A lone cysteine sat in the middle of our site, on a helix running beside a short strand. It belonged to the target, a flagellar FlbD family protein from Actinomycetes, and the binder was a nanobody of 126 residues.

Here was the target: MITVTRRNGTAFALNPDLIERVEATPDTVITLVSGTKYVVAETVQQIVDEVCQFRAAVLVATSAPSPEPARRSRLHSVSNPEK

And here was the starting nanobody: EVQLVESGGGLVQPGGSLRLSCAASGRTSSIIITAWYRQAPGKGRELVAGILSNGNTFYADSVKGRFTISRDNAKNTLYLQMNSLRPEDTAVYYCVAETFEFRGGKVVFGESKEYWGQGTLVTVSS

Modelled complex:
Amino acid sequence: MITVTRRNGTAFALNPDLIERVEATPDTVITLVSGTKYVVAETVQQIVDEVCQFRAAVLVATSAPSPEPARRSRLHSVSNPEK
Amino acid sequence: EVQLVESGGGLVQPGGSLRLSCAASGRTSSIIITAWYRQAPGKGRELVAGILSNGNTFYADSVKGRFTISRDNAKNTLYLQMNSLRPEDTAVYYCVAETFEFRGGKVVFGESKEYWGQGTLVTVSS
């Protein structure tokens, strides 16, 4: 999960695997694969950094013996029919 | 679009040191994560260390304190300094880059791509 902040200052957690794209218009808008959109206070680069940090944490977690099966989430691929 | 070439592997005694290099070429400005993976004979690939585009580093527990990842952005080159090498560090080491598609102020996460080098063999043996 990554933490993002609405323009009004309230924070919420978002599963970055659900993000389809992030763009500035001029506000930063996160669009999910579902089509849902959030306007957030972070810059596009800040969102990219959070997603990359989350991916790095997953990679580290899967490199040690795990009580759960390793996730195949290294690549962002939530829905193939959308292509 | 991104090519990765590893070098610096070889034979080294236990307790010794090696420095691996990974030269990146092509559309290197799209790279968001670069990392080293390794694969020992008969085993799956495992993370060794990585560095994010913002400079933050991360390491597998098995190599913390012994290995150091670094990057020279001017040369588009990733380095892995391996100290206090052990026989269990014997593996083929791969350089990997992950890219996102950037278009002006837009990033498309569903279009991420991974690029792998050819690997360089490290053998730690007496």
């Amino acid at each position: 999960m990554i933490t993002v902040t609405r323009r009004n200052g309230t924070a919420f957690a978002l599963n970055p695997d659900l993000i389809e794209r992030v763009e500035a218009t001029p506000d930063t808008v996160i669009t999910l694969v579902s089509g849902t959109k959030y306007v957030v206070a972070e810059t596009v680069q800040q969102i990219v950094d959070e997603v990359c940090q989350f991916r790095a944490a997953v990679l580290v977690a899967t490199s040690a013996p795990s009580p759960e099966p390793a996730r195949r989430s290294r690549l962002h691929s939530v829905s193939n029919p959308e292509k | 679009e991104v090519q990765l070439v590893e070098s610096g592997g070889g034979l080294v005694q236990p307790g010794g040191s090696l420095r691996l290099s990974c030269a990146a070429s092509g559309r290197t400005s799209s790279i968001i994560i670069t990392a080293w993976y390794r694969q020992a004979p008969g085993k799956g690939r495992e993370l060794v260390a990585g560095i994010l585009s913002n400079g933050n580093t991360f390491y597998a527990d098995s190599v913390k304190g012994r290995f150091t990842i670094s990057r020279d952005n001017a040369k588009n080159t990733l380095y892995l300094q391996m100290n206090s090498l052990r026989p269990e560090d014997t593996a083929v080491y791969y350089c990997v880059a992950e890219t996102f598609e950037f278009r002006g102020g837009k990033v498309v996460f569903g279009e991420s791509k991974e690029y792998w080098g050819q690997g360089t063999l490290v053998t730690v043996s007496s």

Every structure and binding outcome here came from computation, and none was measured. Numbering ran sequentially along each chain, without an antibody scheme. Each mutant carried one substitution in the nanobody and was compared with the baseline, the best design up to that point.

## F109Y

For the nanobody in complex with the target, F109Y was predicted to reduce affinity sharply. In CDR3, Phe109 had rested against the target's Ile19, Val22, Val48 and Val51, with a backbone hydrogen bond to Glu20. The mutant could not be placed reliably, but the added hydroxyl was plausibly costly to bury among such greasy side chains.

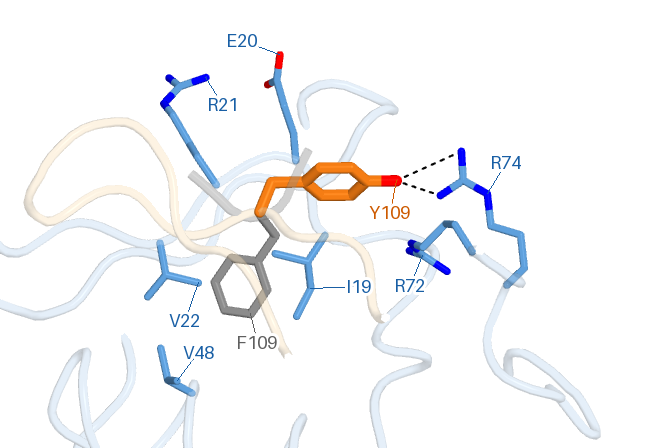
F109Y is shown with the old side chain gray, the new one orange, and target residues, including Ile19, Val22 and Val48, blue. Each close-up shows one of several predicted models, with close polar atoms joined by dashes; only those that persist from model to model count as bonds in the text.

## L52N

The modelled L52N complex held together far less tightly than the baseline. Leu52, in CDR2, had leaned on the target's Cys52 and Gln53. No dependable arrangement emerged for asparagine, whose polar amide probably made a poor cover for that cysteine.

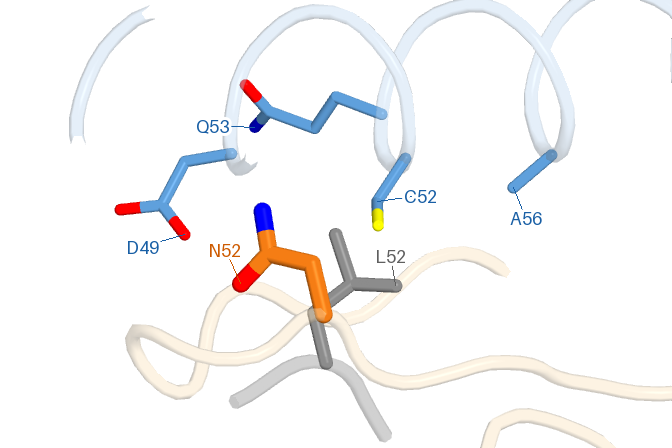
L52N appears with target residues Asp49, Cys52, Gln53 and Ala56.

## V107M

We would have expected V107M, from its prediction, to bind more weakly than the baseline. Val107 of CDR3 had paired its backbone with the target's Val22 while touching Val48. The mutant's position was uncertain; perhaps flexible methionine supported strand pairing less well than short, branched valine.

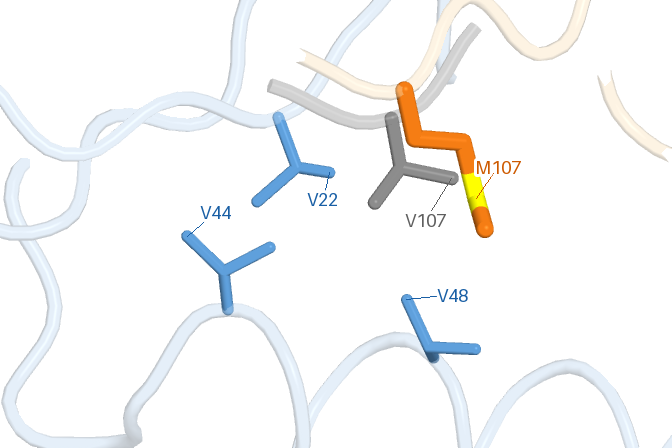
V107M appears with target residues Val22, Val44 and Val48.

## E98V

E98V likely disfavored complex formation, and by a wide computed margin. Glu98, in CDR3, had formed a salt bridge with the target's Arg55. Valine gave no trustworthy complex, and presumably surrendered that attraction without reaching anything in its place.

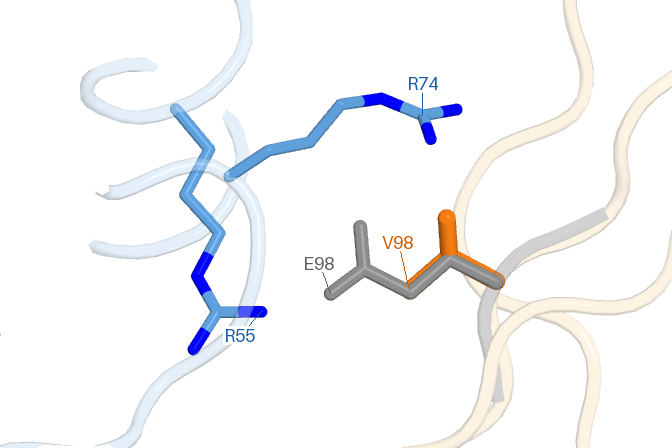
E98V is laid onto the baseline's pose, beside target residues Arg55 and Arg74.

## N56S

For N56S, the predicted effect on binding was neutral, so it was not kept. Asn56 of CDR2 had only grazed the target's Gln53, and serine did the same. Either small polar residue seemed adequate at this edge.

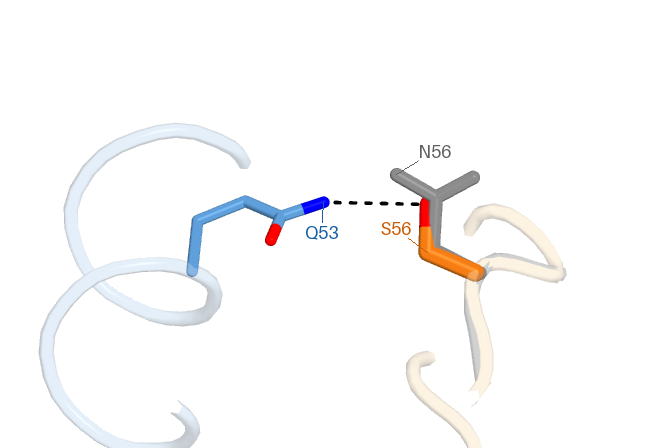
N56S appears with the target's Gln53.

## F58L

In the modelled complex, F58L was a strongly affinity-reducing substitution. Phe58, in CDR2, had covered Ala56, Leu59 and Val60 on the target's helix. Leucine left the binding geometry unresolved, suggesting that hydrophobicity alone could not replace the ring's shape.

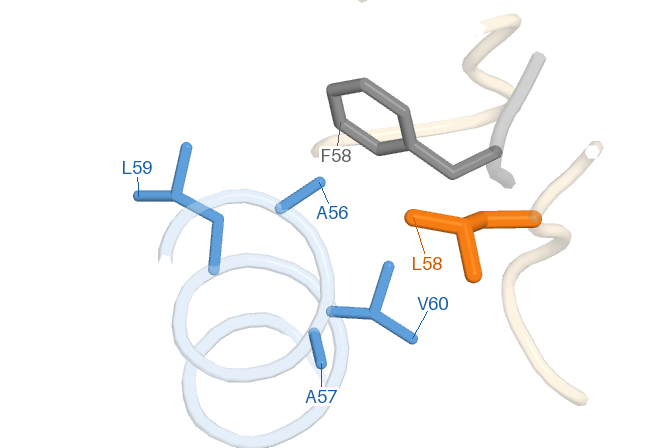
F58L appears with target residues Ala56, Ala57, Leu59 and Val60.

## I33D

The I33D mutant was computed to bind far less tightly than the baseline. Ile33 of CDR1 had merely brushed the target's Cys52 and Arg55, and the mutant had no reliable placement, so contacts explained little. A charge may have been hard to accommodate there, at the interface or within the nanobody itself.

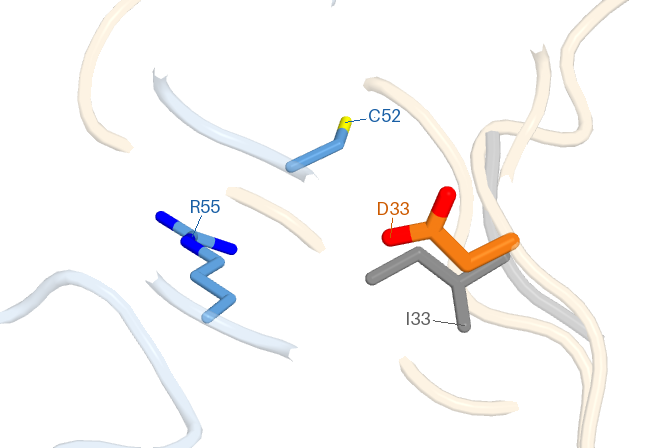
I33D is laid onto the baseline's pose, beside target residues Cys52 and Arg55.

## N54Y

N54Y was expected to bind much more weakly than the baseline. Asn54, in CDR2, had made only glancing contact with the target's Asp49, too little to explain the loss. With no convincing model of the mutant complex, crowding or a disturbed loop remained guesses. Our baseline was still the starting design.

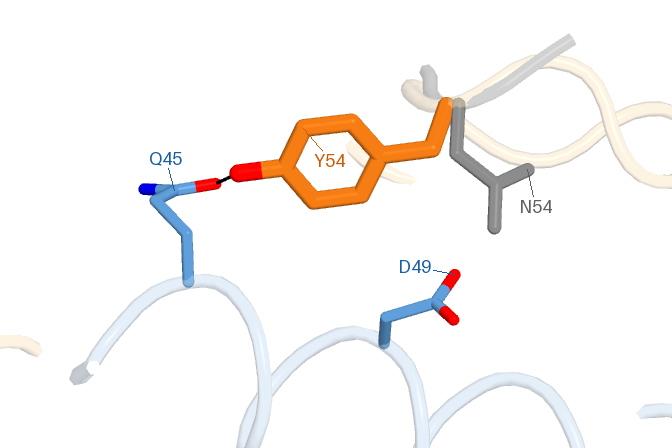
N54Y appears with target residues Gln45 and Asp49.

## V108Y

V108Y likely favored complex formation, according to the prediction, and became the baseline. Val108 of CDR3 had scarcely reached the target's Glu20 and Arg21, whereas tyrosine lay against Arg21. An aromatic ring suits arginine's long, flat-tipped side chain, which may explain the gain. Meanwhile the nanobody's Lys106 stopped packing against Arg21, and its framework Leu47 reached the target's Ser63.

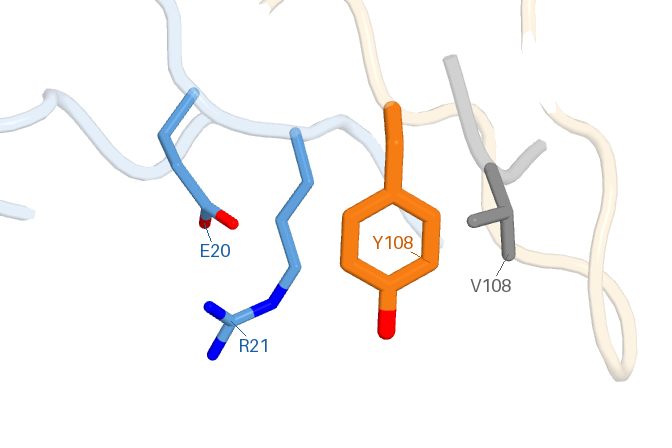
V108Y appears with target residues Glu20 and Arg21.

## F58W

For F58W, the computed effect on binding was highly unfavorable. The nanobody's Phe58 had fitted over the target's Ala56, Leu59 and Val60, but tryptophan yielded no dependable fit. Since smaller leucine had also fared badly, this patch appeared selective for phenylalanine's size and shape.

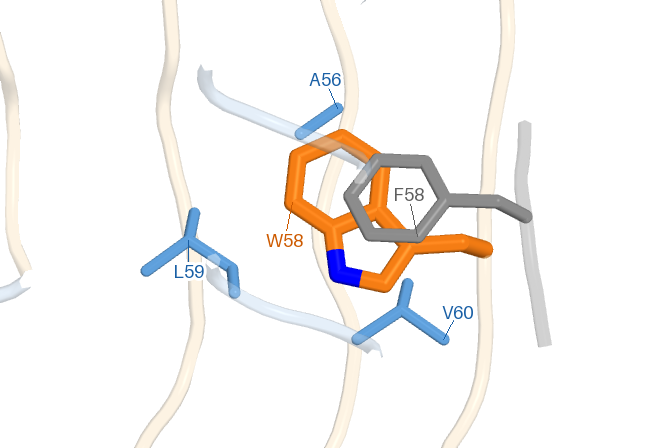
F58W appears with target residues Ala56, Leu59 and Val60.

## I33L

For the bound nanobody, I33L was predicted to be affinity-neutral, and isoleucine stayed. Leucine gave up the faint touches on the target's Cys52 and Arg55 without finding a steady partner, and the nanobody's Leu47 left the target's Ser63. This suggested that aspartate's trouble had been its chemistry more than any lost contact.

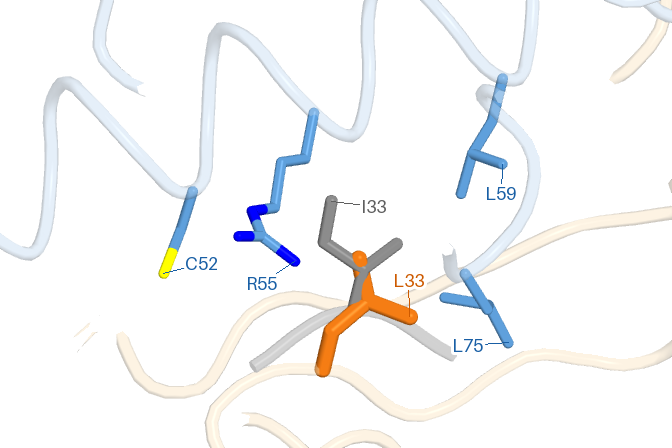
I33L appears with target residues Cys52, Arg55, Leu59 and Leu75.

## F109H

The F109H complex was modelled as less tight than the baseline. Histidine kept the backbone bond to the target's Glu20, touched Ile19 and hydrogen-bonded to its backbone, but lost phenylalanine's contacts with Val22, Ile47, Val48 and Val51. The nanobody also shifted, its Ile33 replacing its Phe100 against the target's Arg55. The new polar bond apparently could not repay the lost hydrophobic packing.

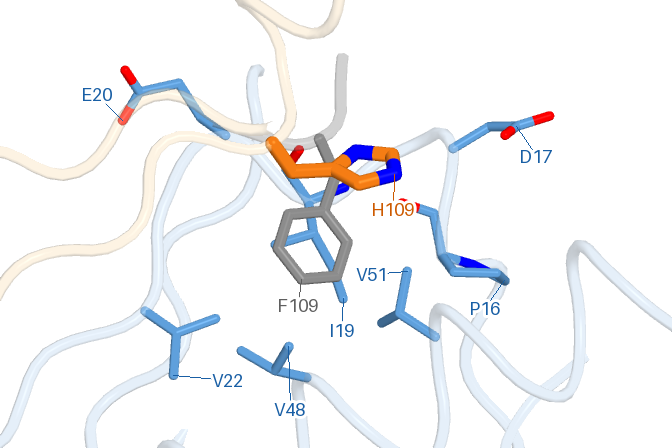
F109H appears with target residues including Ile19, Glu20, Val22, Val48 and Val51.

## F109I

F109I was expected to bind far more tightly than the baseline, and it was carried forward with V108Y. Isoleucine kept the target's Ile19, Val22 and Val51 and the backbone bond to Glu20, while letting go of Ile47 and Val48. Next door, the nanobody's Gly110 gained backbone hydrogen bonds to Ile19 and Glu20.

Elsewhere, the nanobody's Leu47 and Phe100 lost contact with the target's Ser63 and Val51, respectively. A reasonable reading was that compact, strand-favoring isoleucine let the backbones pair further while keeping the patch nonpolar, as tyrosine and histidine could not.

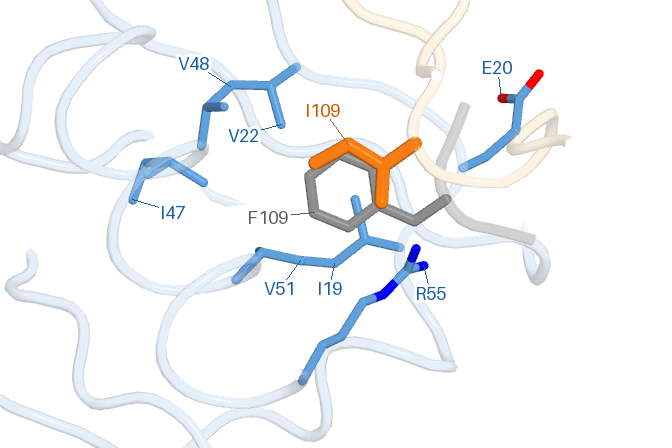
F109I appears with target residues including Ile19, Glu20, Val22 and Val51.

## E98Y

E98Y likely left complex formation about unchanged in the calculation, so glutamate stayed. Tyrosine gave up the packing and salt bridge with the target's Arg55 and settled against Leu59. The salt bridge therefore looked replaceable, provided the new side chain offered another contact, which short valine presumably had not.

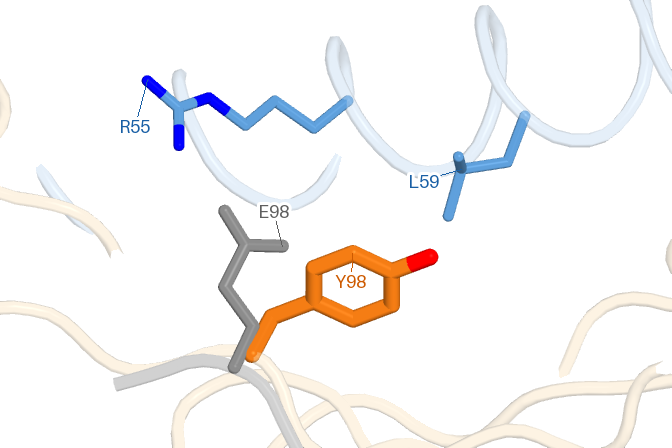
E98Y appears with target residues Arg55 and Leu59.

## K106T

For K106T, the predicted effect on binding was favorable, and it joined the baseline. Lys106 of CDR3 had lain against the target's Glu23 and formed a salt bridge with it. Threonine kept that packing, exchanged the bridge for a hydrogen bond and also touched Arg21. Removing a positive charge near that arginine may have helped, as may threonine's preference for strands.

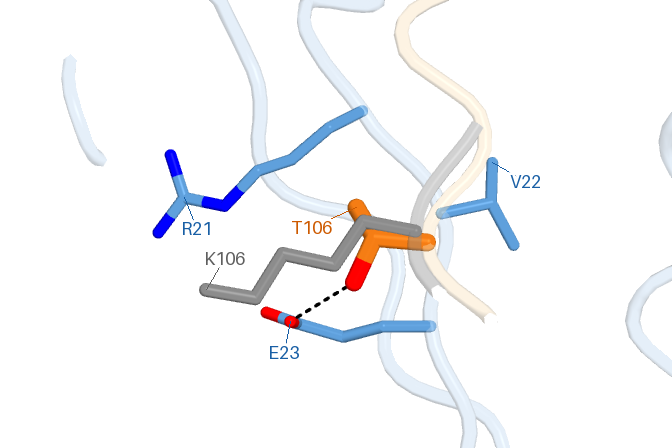
K106T appears with target residues Arg21, Val22 and Glu23.

## T106N

In the computed complex, T106N was an affinity-neutral substitution, and threonine stayed. Asparagine still touched the target's Glu23, but lost Arg21 and moved its hydrogen bond to the backbone of Ala24. The nanobody's Val107 gained packing against the target's Val22 and Val44, while its Gly110 and Ser112 lost hydrogen bonds to Ile19 and Arg55, respectively. Gains and losses seemed to cancel.

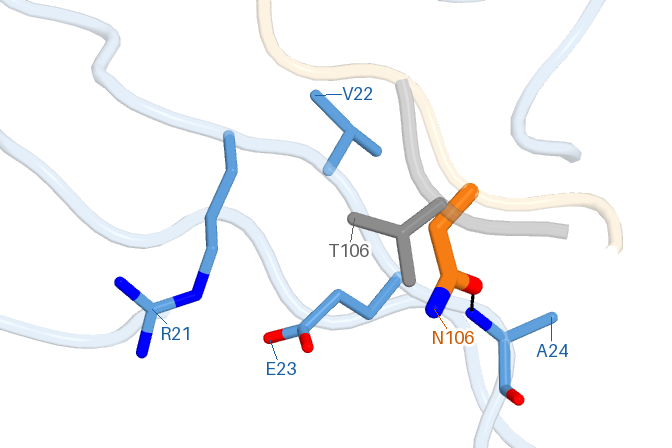
T106N appears with target residues Arg21, Val22, Glu23 and Ala24.

## What the target wanted

The best design was K106T/V108Y/F109I, with a confidently modelled interface and far better predicted binding than the start.

Here was its sequence: EVQLVESGGGLVQPGGSLRLSCAASGRTSSIIITAWYRQAPGKGRELVAGILSNGNTFYADSVKGRFTISRDNAKNTLYLQMNSLRPEDTAVYYCVAETFEFRGGTVYIGESKEYWGQGTLVTVSS

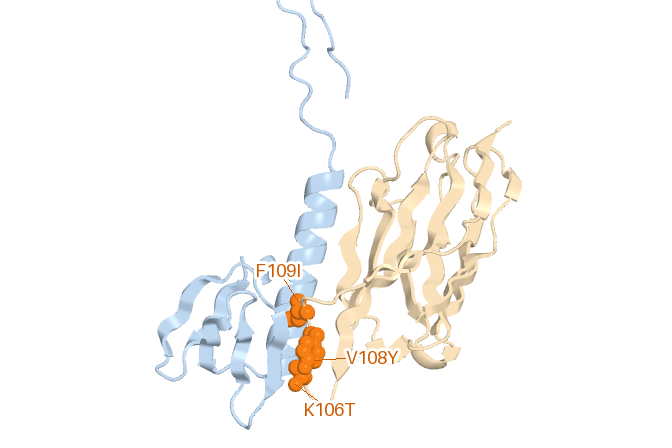
The final complex is shown with the target pale blue, the nanobody pale orange, and the K106T/V108Y/F109I side chains as orange spheres.

The predictions favored a CDR3 that paired its backbone with the target from Ile19 to Val22. Along that loop they preferred a small, uncharged polar residue at 106, valine at 107, tyrosine at 108 against the target's Arg21, and nonpolar, branched isoleucine at 109, with Gly110 extending the pairing.

On the helix, they favored the nanobody's Leu52 over the target's Cys52, and its Phe58 over Ala56, Leu59 and Val60. Nanobody position 98 accepted glutamate for the target's Arg55 or tyrosine for its Leu59. The nanobody's Ile32, Leu47 and Phe100 added hydrophobic contacts, though they were never varied.

As for what to avoid in the nanobody, the predictions argued against polar rings at 109, methionine at 107, valine at 98, a smaller or larger hydrophobe at 58, tyrosine at 54, asparagine at 52 and a negative charge at 33.